# Swapping residues in an antibody Fv against a DUF2325 protein

The target was a DUF2325 domain-containing protein from Bacillota.

Target sequence: MSVVIIGGHERMERIYKDTGKKHGCKVKVFTKMQGNLMKRIGNPDYIVTFTDVVSHKLLDMTMKISRKKNIPNLRCHNSSLQALENALMEVKSNAKVNSLKKNQI

Starting Fv, with each chain numbered sequentially: VH: EVQLVESGGGLVQPGGSLRLSCAASGYTFTDYKMNWVRQAPGKGLEWVGMIKPENDETRYNQKFKDRFTISVDKSKNTLYLQMNSLRAEDTAVYYCARNKGNDPIDEFAYWGQGTLVTVSS VL: DIQMTQSPSSLSASVGDRVTITCRASKTVDVLLAWYQQKPGKAPKLLIYSASRLQSGVPSRFSGSGSGTDFTLTISSLQPEDFATYYCQQQWSDPLTFGQGTKVEIK

Predicted structure:
Amino acid sequence: MSVVIIGGHERMERIYKDTGKKHGCKVKVFTKMQGNLMKRIGNPDYIVTFTDVVSHKLLDMTMKISRKKNIPNLRCHNSSLQALENALMEVKSNAKVNSLKKNQI
Amino acid sequence: EVQLVESGGGLVQPGGSLRLSCAASGYTFTDYKMNWVRQAPGKGLEWVGMIKPENDETRYNQKFKDRFTISVDKSKNTLYLQMNSLRAEDTAVYYCARNKGNDPIDEFAYWGQGTLVTVSS
Amino acid sequence: DIQMTQSPSSLSASVGDRVTITCRASKTVDVLLAWYQQKPGKAPKLLIYSASRLQSGVPSRFSGSGSGTDFTLTISSLQPEDFATYYCQQQWSDPLTFGQGTKVEIK
């Protein structure tokens, strides 16, 4: 399962990545706006966006990409490590439900 | 083996200047942030500042920014602390320290043995 | 600036004792907290990083816990070489700050 994490505290990036790996996810982290964000984000299974610490430009671009590529986005108002762990458990649960619905046709 | 060796400490009068050196070996000098940390006699640890040797980007404890300058000589794998307008309260052991990794987290995994600066009239 | 307050300032303990040292941050630092050990006349030594991760070469009797503002360093069975001063350090924001230290002495 691939997940893109958007926002949060810059100094937490290594910890965000390690936490994603702990939950069995392939993780990319963007705490700042970067050039060509559309390409860099790619097509992950899910986006997790920390809204408590994120620039307006990064947030706006992420929402645009999420809508354009039809990628689910979980918004978290808290960017703590515990909040990320809770968010990743929720993302994994939602992906399982979506997979079951798809197979039911 | 990572080694850090401070030198240049000594006795200096108030208002004076002193330059400390930290010779680094056993790793690629430009890959890791380097810090100065001081400890007054019988007291705790105080972060002075850091430098990224790759691009000379510095961060300072604002307490010291007007009087202290951190620099590197990449050709000598050497970190410097230039201290000006020294005061009695600057008396301390000065350590150089290297970050654990090359990510933004400032964890100090490698330390020198320190050099003593005594500021006394 | 984020102030780091350690408790106790000092303690006396016997070899084999379980020792607990606390560190409180004035603002959240999440898990961006390290613990150091310092023996007299020596440089500090990194013990714990990211609040709970054991540094390479550090004995497993050392452990760290906590997040946010309240953190604990535990030595499960104190050894003769563990008599030292312990410092916590936050990495959430500049200036990087240390606790005032906790001295662990032989009883």
């Amino acid at each position: 399962m691939s997940v893109v994490i958007i926002g949060g505290h810059e100094r937490m990036e290594r910890i965000y990545k390690d936490t994603g790996k702990k939950h069995g996810c392939k993780v990319k982290v963007f705490t700042k706006m970067q050039g060509n964000l559309m390409k860099r984000i790619g097509n992950p299974d899910y986006i997790v966006t920390f809204t408590d610490v994120v620039s307006h430009k990064l947030l706006d671009m992420t929402m645009k990409i999420s809508r354009k590529k039809n990628i689910p986005n979980l918004r978290c108002h808290n960017s703590s490590l515990q909040a990320l762990e809770n968010a990743l458990m929720e993302v994994k649960s939602n992906a399982k439900v979506n997979s079951l619905k798809k197979n039911q046709i | 083996e990572v080694q850090l060796v401070e030198s240049g400490g000594g006795l200096v009068q108030p208002g004076g200047s002193l330059r400390l050196s930290c010779a680094a070996s056993g790793y690629t000098f430009t890959d890791y942030k380097m810090n100065w940390v001081r400890q007054a006699p019988g007291k705790g640890l105080e972060w002075v500042g850091m430098i990224k040797p790759e691009n000379d980007e510095t961060r300072y404890n604002q307490k010291f920014k007007d009087r202290f300058t951190i620099s590197v000589d990449k050709s000598k794998n050497t970190l410097y602390l230039q201290m000006n307008s020294l005061r009695a309260e600057d008396t301390a052991v000065y350590y150089c320290a290297r970050n654990k990794g090359n990510d933004p987290i400032d964890e100090f995994a490698y330390w020198g043995q320190g050099t003593l600066v005594t500021v006394s009239s | 600036d984020i102030q780091m307050t350690q408790s106790p300032s000092s303690l006396s303990a016997s070899v084999g004792d379980r020792v607990t040292i606390t560190c409180r941050a004035s603002k959240t630092v999440d898990v961006l907290l390290a613990w150091y050990q310092q023996k007299p006349g020596k440089a500090p030594k990194l013990l714990i990083y990211s609040a709970s991760r054991l540094q390479s070469g550090v004995p497993s009797r050392f452990s760290g816990s906590g997040s946010g503002t309240d953190f604990t360093l535990t030595i499960s069975s104190l050894q003769p070489e563990d008599f030292a001063t312990y410092y916590c350090q936050q990495q959430w924001s500049d200036p990087l700050t240390f606790g005032q230290g906790t001295k662990v002495e032989i009883k």

All structures and binding outcomes described here were predicted by computation, not measured.

## Round 1: Light 91

The swap was Q to P at light position 91. If tested, it should come out far behind the starting design, which served as the template.

Light Q91, in CDR-L3, had hydrogen-bonded to target R11 through its backbone, and the variant could not be placed reliably on the target. Proline restricts backbone geometry and may have suited these particular surroundings poorly, but the contacts alone did not explain the loss. The template was kept.

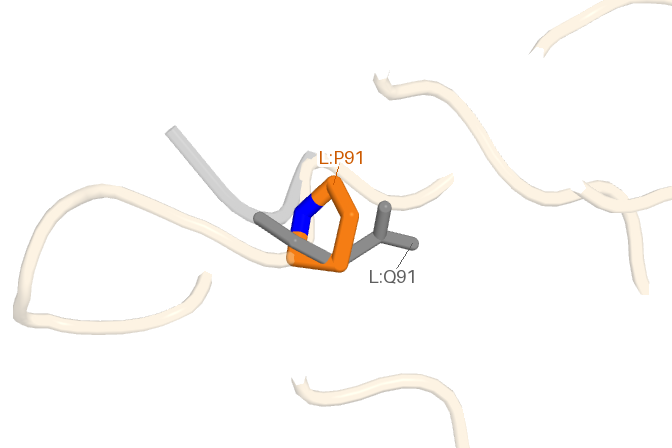
Q to P at light position 91, overlaid on the template's pose, with the old side chain gray, the new one orange and no target residue (blue in other close-ups) near enough to draw. The close-ups each come from a single predicted structure, whose polar contacts are dashed; the text counts only contacts that most of the models share.

## Round 2: Heavy 104 and 105, light 91

The swaps were P to M at heavy position 104, I to V at heavy position 105 and Q to D at light position 91. Together they greatly weakened predicted binding and were dropped.

In CDR-H3, heavy P104 had rested against target R11, and heavy I105 against target R14 and I15. Neither these contacts nor the light 91 hydrogen bond could be traced afterward, because the variant had no dependable pose. The shorter valine may have left a gap, but its effect was not isolated.

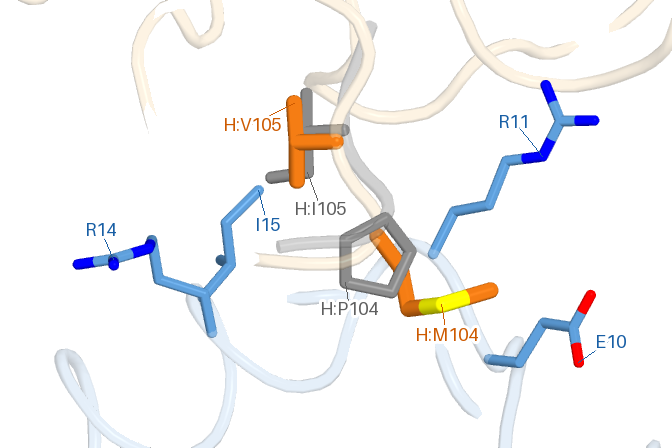
P to M at heavy position 104 and I to V at heavy position 105, with target E10, R11, R14 and I15.

## Round 3: Light 30, 32 and 94

The light chain took D to S at position 30, L to V at position 32 and D to E at position 94. The bottom line was much poorer predicted binding, and the template stood.

Light D30 had lain against target M12 and S80 and hydrogen-bonded to the backbone of target L81. Light L32 had touched target R11 and M12, while light D94 formed a salt bridge with that same arginine. The variant's placement was uncertain. Serine and valine plausibly fell short of the surface that CDR-L1 had reached.

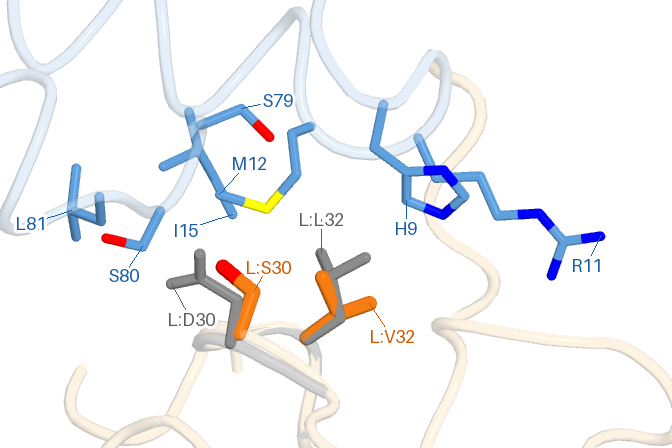
D to S at light position 30 and L to V at light position 32, overlaid on the template's pose near target R11, M12, S80 and L81.

## Round 4: Light 92

The swap was W to Q at light position 92. In a test, it would be expected to trail the template by a wide margin, and it was not kept.

Light W92 had packed against target H9 and made a backbone hydrogen bond to it. With glutamine, no convincing complex emerged. Since glutamine offers the same backbone groups, the loss probably reflected the missing indole ring, a broad surface well suited to lying against histidine.

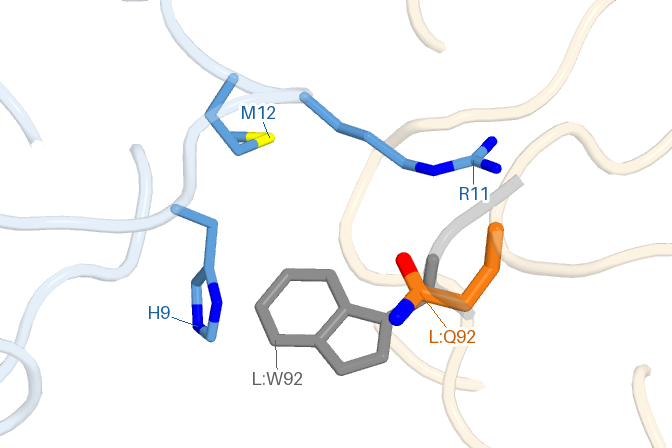
W to Q at light position 92, with target H9, R11 and M12.

## Round 5: Light 91

Q to D at light position 91 was tried alone. It weakened predicted binding, though less severely than the earlier swaps, and was set aside.

The pose was too uncertain to show whether the backbone hydrogen bond to target R11 survived. An acid near an arginine can look attractive, but a backbone contact is no guarantee that the side chain points toward the charge.

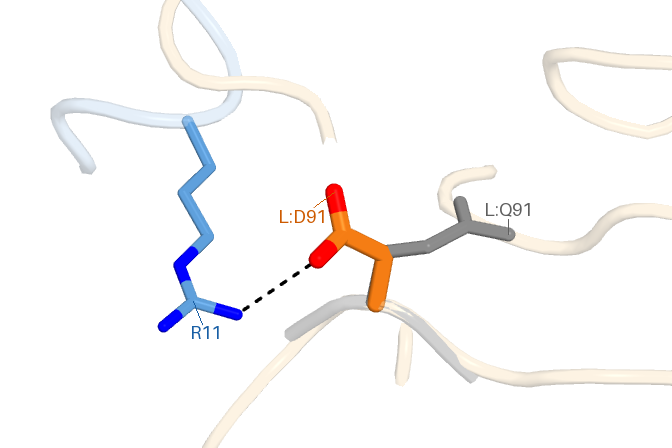
Q to D at light position 91, with target R11.

## Round 6: Light 32

The swap was L to W at light position 32. The verdict was far poorer computed binding, so leucine stayed.

Light L32 had nestled against target R11 and M12, whereas the tryptophan variant found no settled position. Both side chains are hydrophobic, which suggested that size and shape mattered here. The rigid double ring may have crowded a space that leucine fitted.

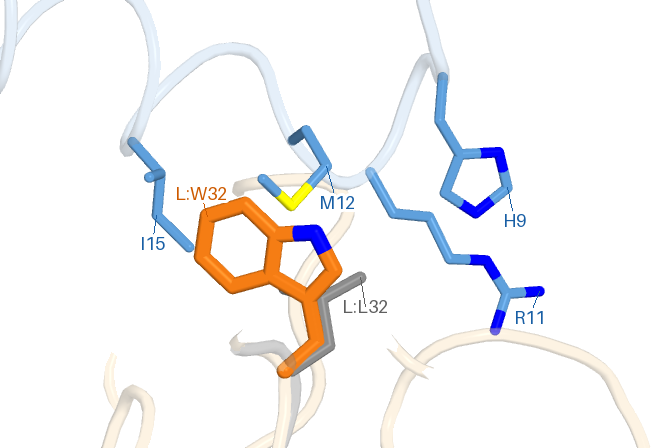
L to W at light position 32, overlaid on the template's pose beside target H9, R11, M12 and I15.

## Round 7: Heavy 107, light 32 and 49

The swaps were E to D at heavy position 107, L to K at light position 32 and Y to L at light position 49. If made, this variant should fall far behind the template, which was retained.

Heavy E107 had formed a salt bridge with target R14, which the framework residue light Y49 only grazed. No reliable contacts could be assigned afterward. Lysine at light 32 would have put a positive charge beside target R11, a possible cause that could not be separated from the other swaps.

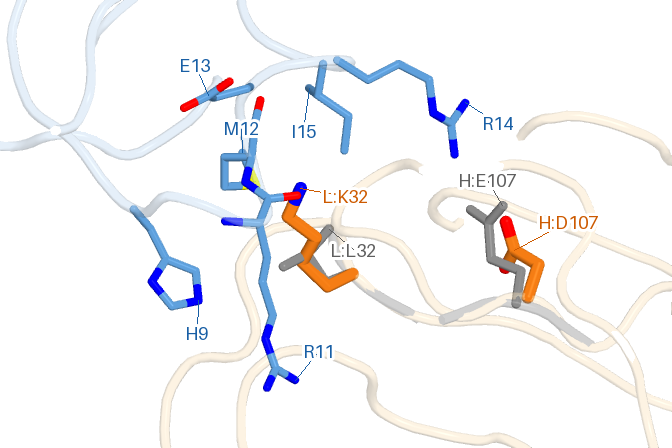
L to K at light position 32 and E to D at heavy position 107, overlaid on the template's pose near target R11, M12 and R14.

## Round 8: Heavy 105, light 32 and 93

This round combined I to Y at heavy position 105, L to T at light position 32 and S to W at light position 93. The set sharply weakened modelled binding and was discarded.

Heavy I105 and light L32 had supplied nonpolar packing along the target helix, while light S93 merely brushed target R11. The variant lacked a credible pose. Added aromatic bulk, or the smaller and more polar threonine, could have spoiled the fit.

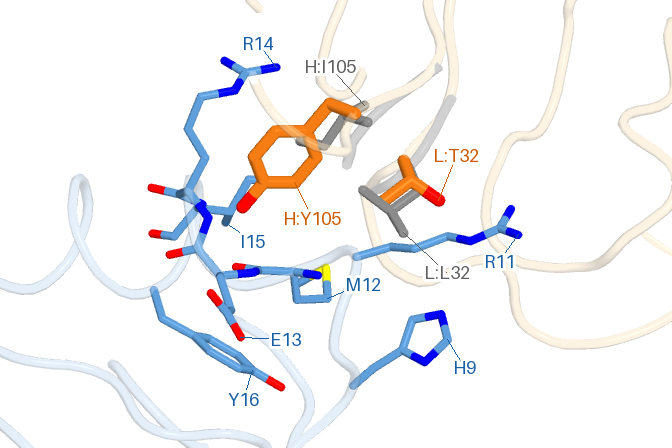
I to Y at heavy position 105 and L to T at light position 32, overlaid on the template's pose near target R11, M12, R14 and I15.

## Round 9: Light 31, 32 and 93

The light chain took V to I at position 31, L to E at position 32 and S to E at position 93. The net result was much poorer predicted binding, leaving the template unchanged.

Light V31 had sat against the hydrophobic patch of target M12, I15 and L81, with light L32 alongside. Although the new glutamates complemented target R11 in charge, no trustworthy arrangement appeared. Extra negative charge may have been unable to compensate for disturbed packing.

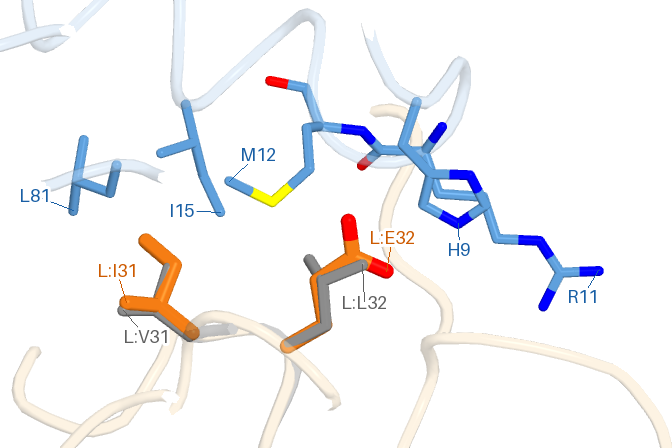
L to E at light position 32 and V to I at light position 31, overlaid on the template's pose near target R11, M12, I15 and L81.

## Round 10: Heavy 107, light 30 and 31

The swaps were E to K at heavy position 107, D to F at light position 30 and V to A at light position 31. Put to a test, the combination should finish far behind the template, and it was not carried forward.

The variant's position was unresolved, but each swap carried a plausible cost. Lysine reversed a charge that had paired with target R14, phenylalanine had no side-chain group to hydrogen-bond with target L81, and alanine offered less surface to the hydrophobic patch.

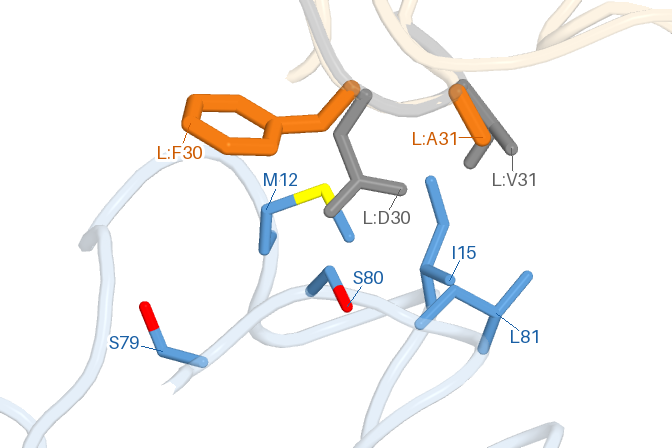
D to F at light position 30 and V to A at light position 31, overlaid on the template's pose near target M12, I15, S80 and L81.

## Round 11: Heavy 105

The swap was I to F at heavy position 105. It greatly weakened predicted binding, so isoleucine remained.

The packing against target R14 and I15 gave way to an ill-defined complex. Valine and tyrosine had appeared here only alongside other swaps, but this round isolated the position. It suggested that isoleucine's branched shape mattered beyond its hydrophobicity.

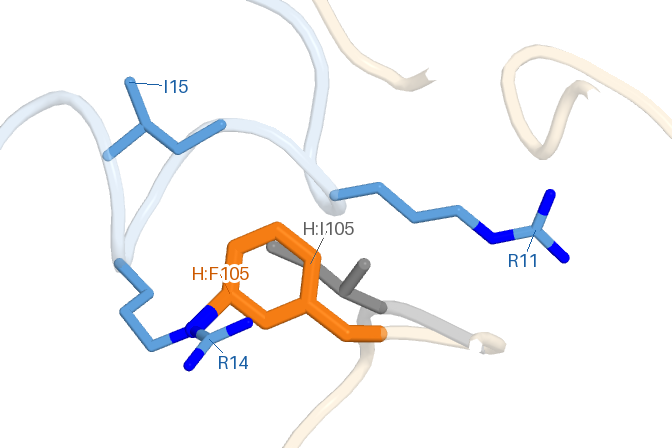
I to F at heavy position 105, with target R11, R14 and I15.

## Round 12: Light 94

D to E at light position 94 was tried alone. On balance, predicted binding was about the same, and the template kept aspartate.

Either acid formed a salt bridge with target R11. Heavy R59 ceased to lie near that arginine, but heavy K33 came close, exchanging one like-charge neighbor for another. The tolerance for glutamate suggested that the loss in round 3 owed more to the CDR-L1 swaps.

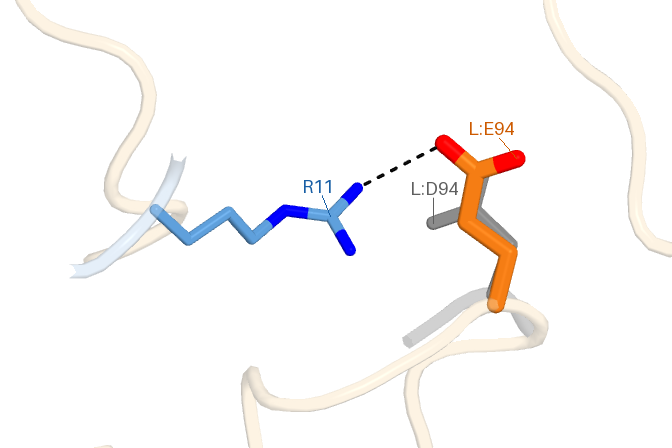
D to E at light position 94, with target R11.

## Round 13: Heavy 101

The swap was G to D at heavy position 101. If tested, it should come out ahead of the template, which it therefore replaced.

Glycine had made no lasting contact, whereas aspartate formed a salt bridge with target R14. The gain probably came from adding a complementary charge without giving up a side chain already used for packing.

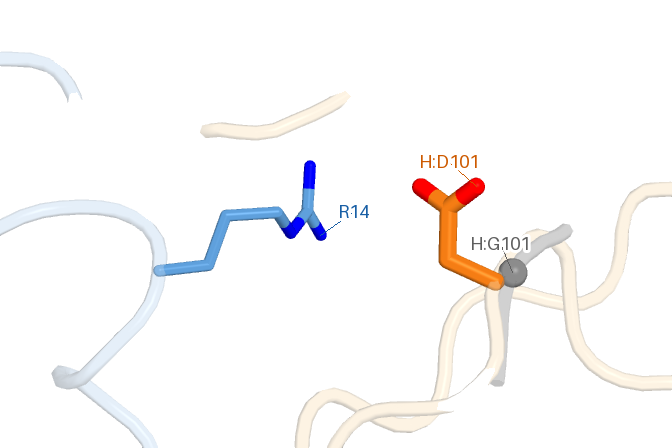
G to D at heavy position 101, with target R14.

## Round 14: Heavy 102 and 104, light 91

The swaps were N to D at heavy position 102, P to N at heavy position 104 and Q to P at light position 91. Together they strengthened predicted binding and joined heavy D101 in the template.

Heavy 102 had no persistent contact before or after. Heavy P104 had touched target E10 and R11, and asparagine kept only the latter. Light P91 preserved the backbone hydrogen bond to target R11, presumably through its carbonyl, since proline lacks an amide hydrogen. Elsewhere, heavy D106 gained a salt bridge with target R11, and light W92 gained packing against target M12.

Removing proline may have let CDR-H3 rearrange, although no single swap could be credited. The same light-chain proline had been strongly disfavored in round 1, so its effect apparently depended on the surrounding sequence.

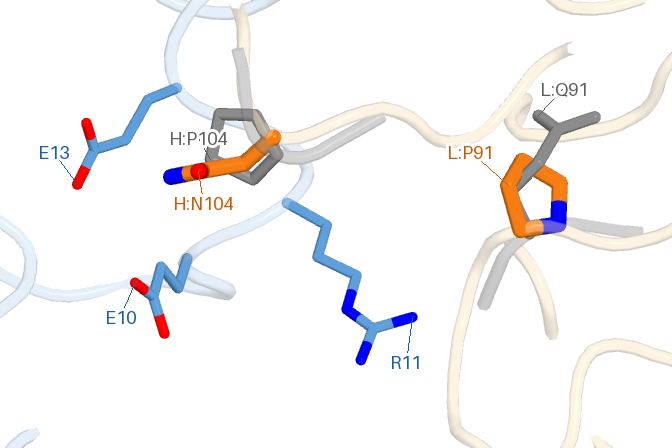
P to N at heavy position 104 and Q to P at light position 91, with target E10, R11 and E13.

## Round 15: Heavy 107

The swap was E to I at heavy position 107. The bottom line was improved predicted binding, and the variant became the template.

Glutamate's salt bridge with target R14 disappeared, isoleucine made no consistent target contact, and heavy N104 lost its packing against target R11. These changes did not explain the gain. One possibility was that a loop newly enriched in aspartates benefited from shedding a negative charge.

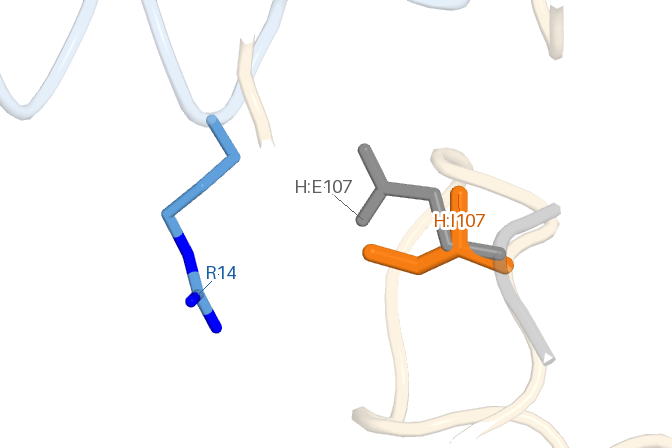
E to I at heavy position 107, with target R14.

## The resulting design

The best design came from round 15 and was predicted to bind far better than the start, with moderate confidence in its interface. Its heavy chain carried G to D at position 101, N to D at 102, P to N at 104 and E to I at 107. Its light chain carried Q to P at position 91.

Final sequence: VH: EVQLVESGGGLVQPGGSLRLSCAASGYTFTDYKMNWVRQAPGKGLEWVGMIKPENDETRYNQKFKDRFTISVDKSKNTLYLQMNSLRAEDTAVYYCARNKDDDNIDIFAYWGQGTLVTVSS VL: DIQMTQSPSSLSASVGDRVTITCRASKTVDVLLAWYQQKPGKAPKLLIYSASRLQSGVPSRFSGSGSGTDFTLTISSLQPEDFATYYCQQPWSDPLTFGQGTKVEIK

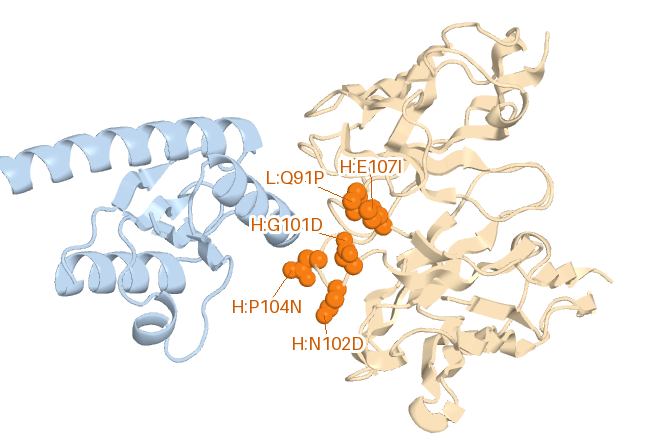
The whole final complex, with the target pale blue, the binder pale orange and side chains that differ from the start as orange spheres.

## What this target wants from a binder

The predictions favored acidic side chains around target R11 and R14. In the final model, light D94 and heavy D106 paired with target R11, and heavy D103 with target R14. Glutamate had served about equally at light 94. Aspartate at heavy 101 helped when introduced, although its salt bridge was not among the final contacts, and the acid at heavy 107 ultimately proved dispensable.

They also favored closely fitted nonpolar residues: isoleucine at heavy 105 against target R14 and I15, valine at light 31 against target I15 and L81, leucine at light 32 against target R11, M12 and I15, and tryptophan at light 92 against target H9 and M12. Short polar side chains reached the target backbone, light D30 at L81 and heavy N104 at E10, while the backbones of light 91 and 92 bonded to target R11 and H9, respectively.

The predictions argued against aromatic bulk at heavy 105 or light 32, loss of the ring at light 92, and proline or aspartate introduced alone at light 91. Every predicted gain left heavy I105, light W92 and CDR-L1 intact and included a swap elsewhere in CDR-H3.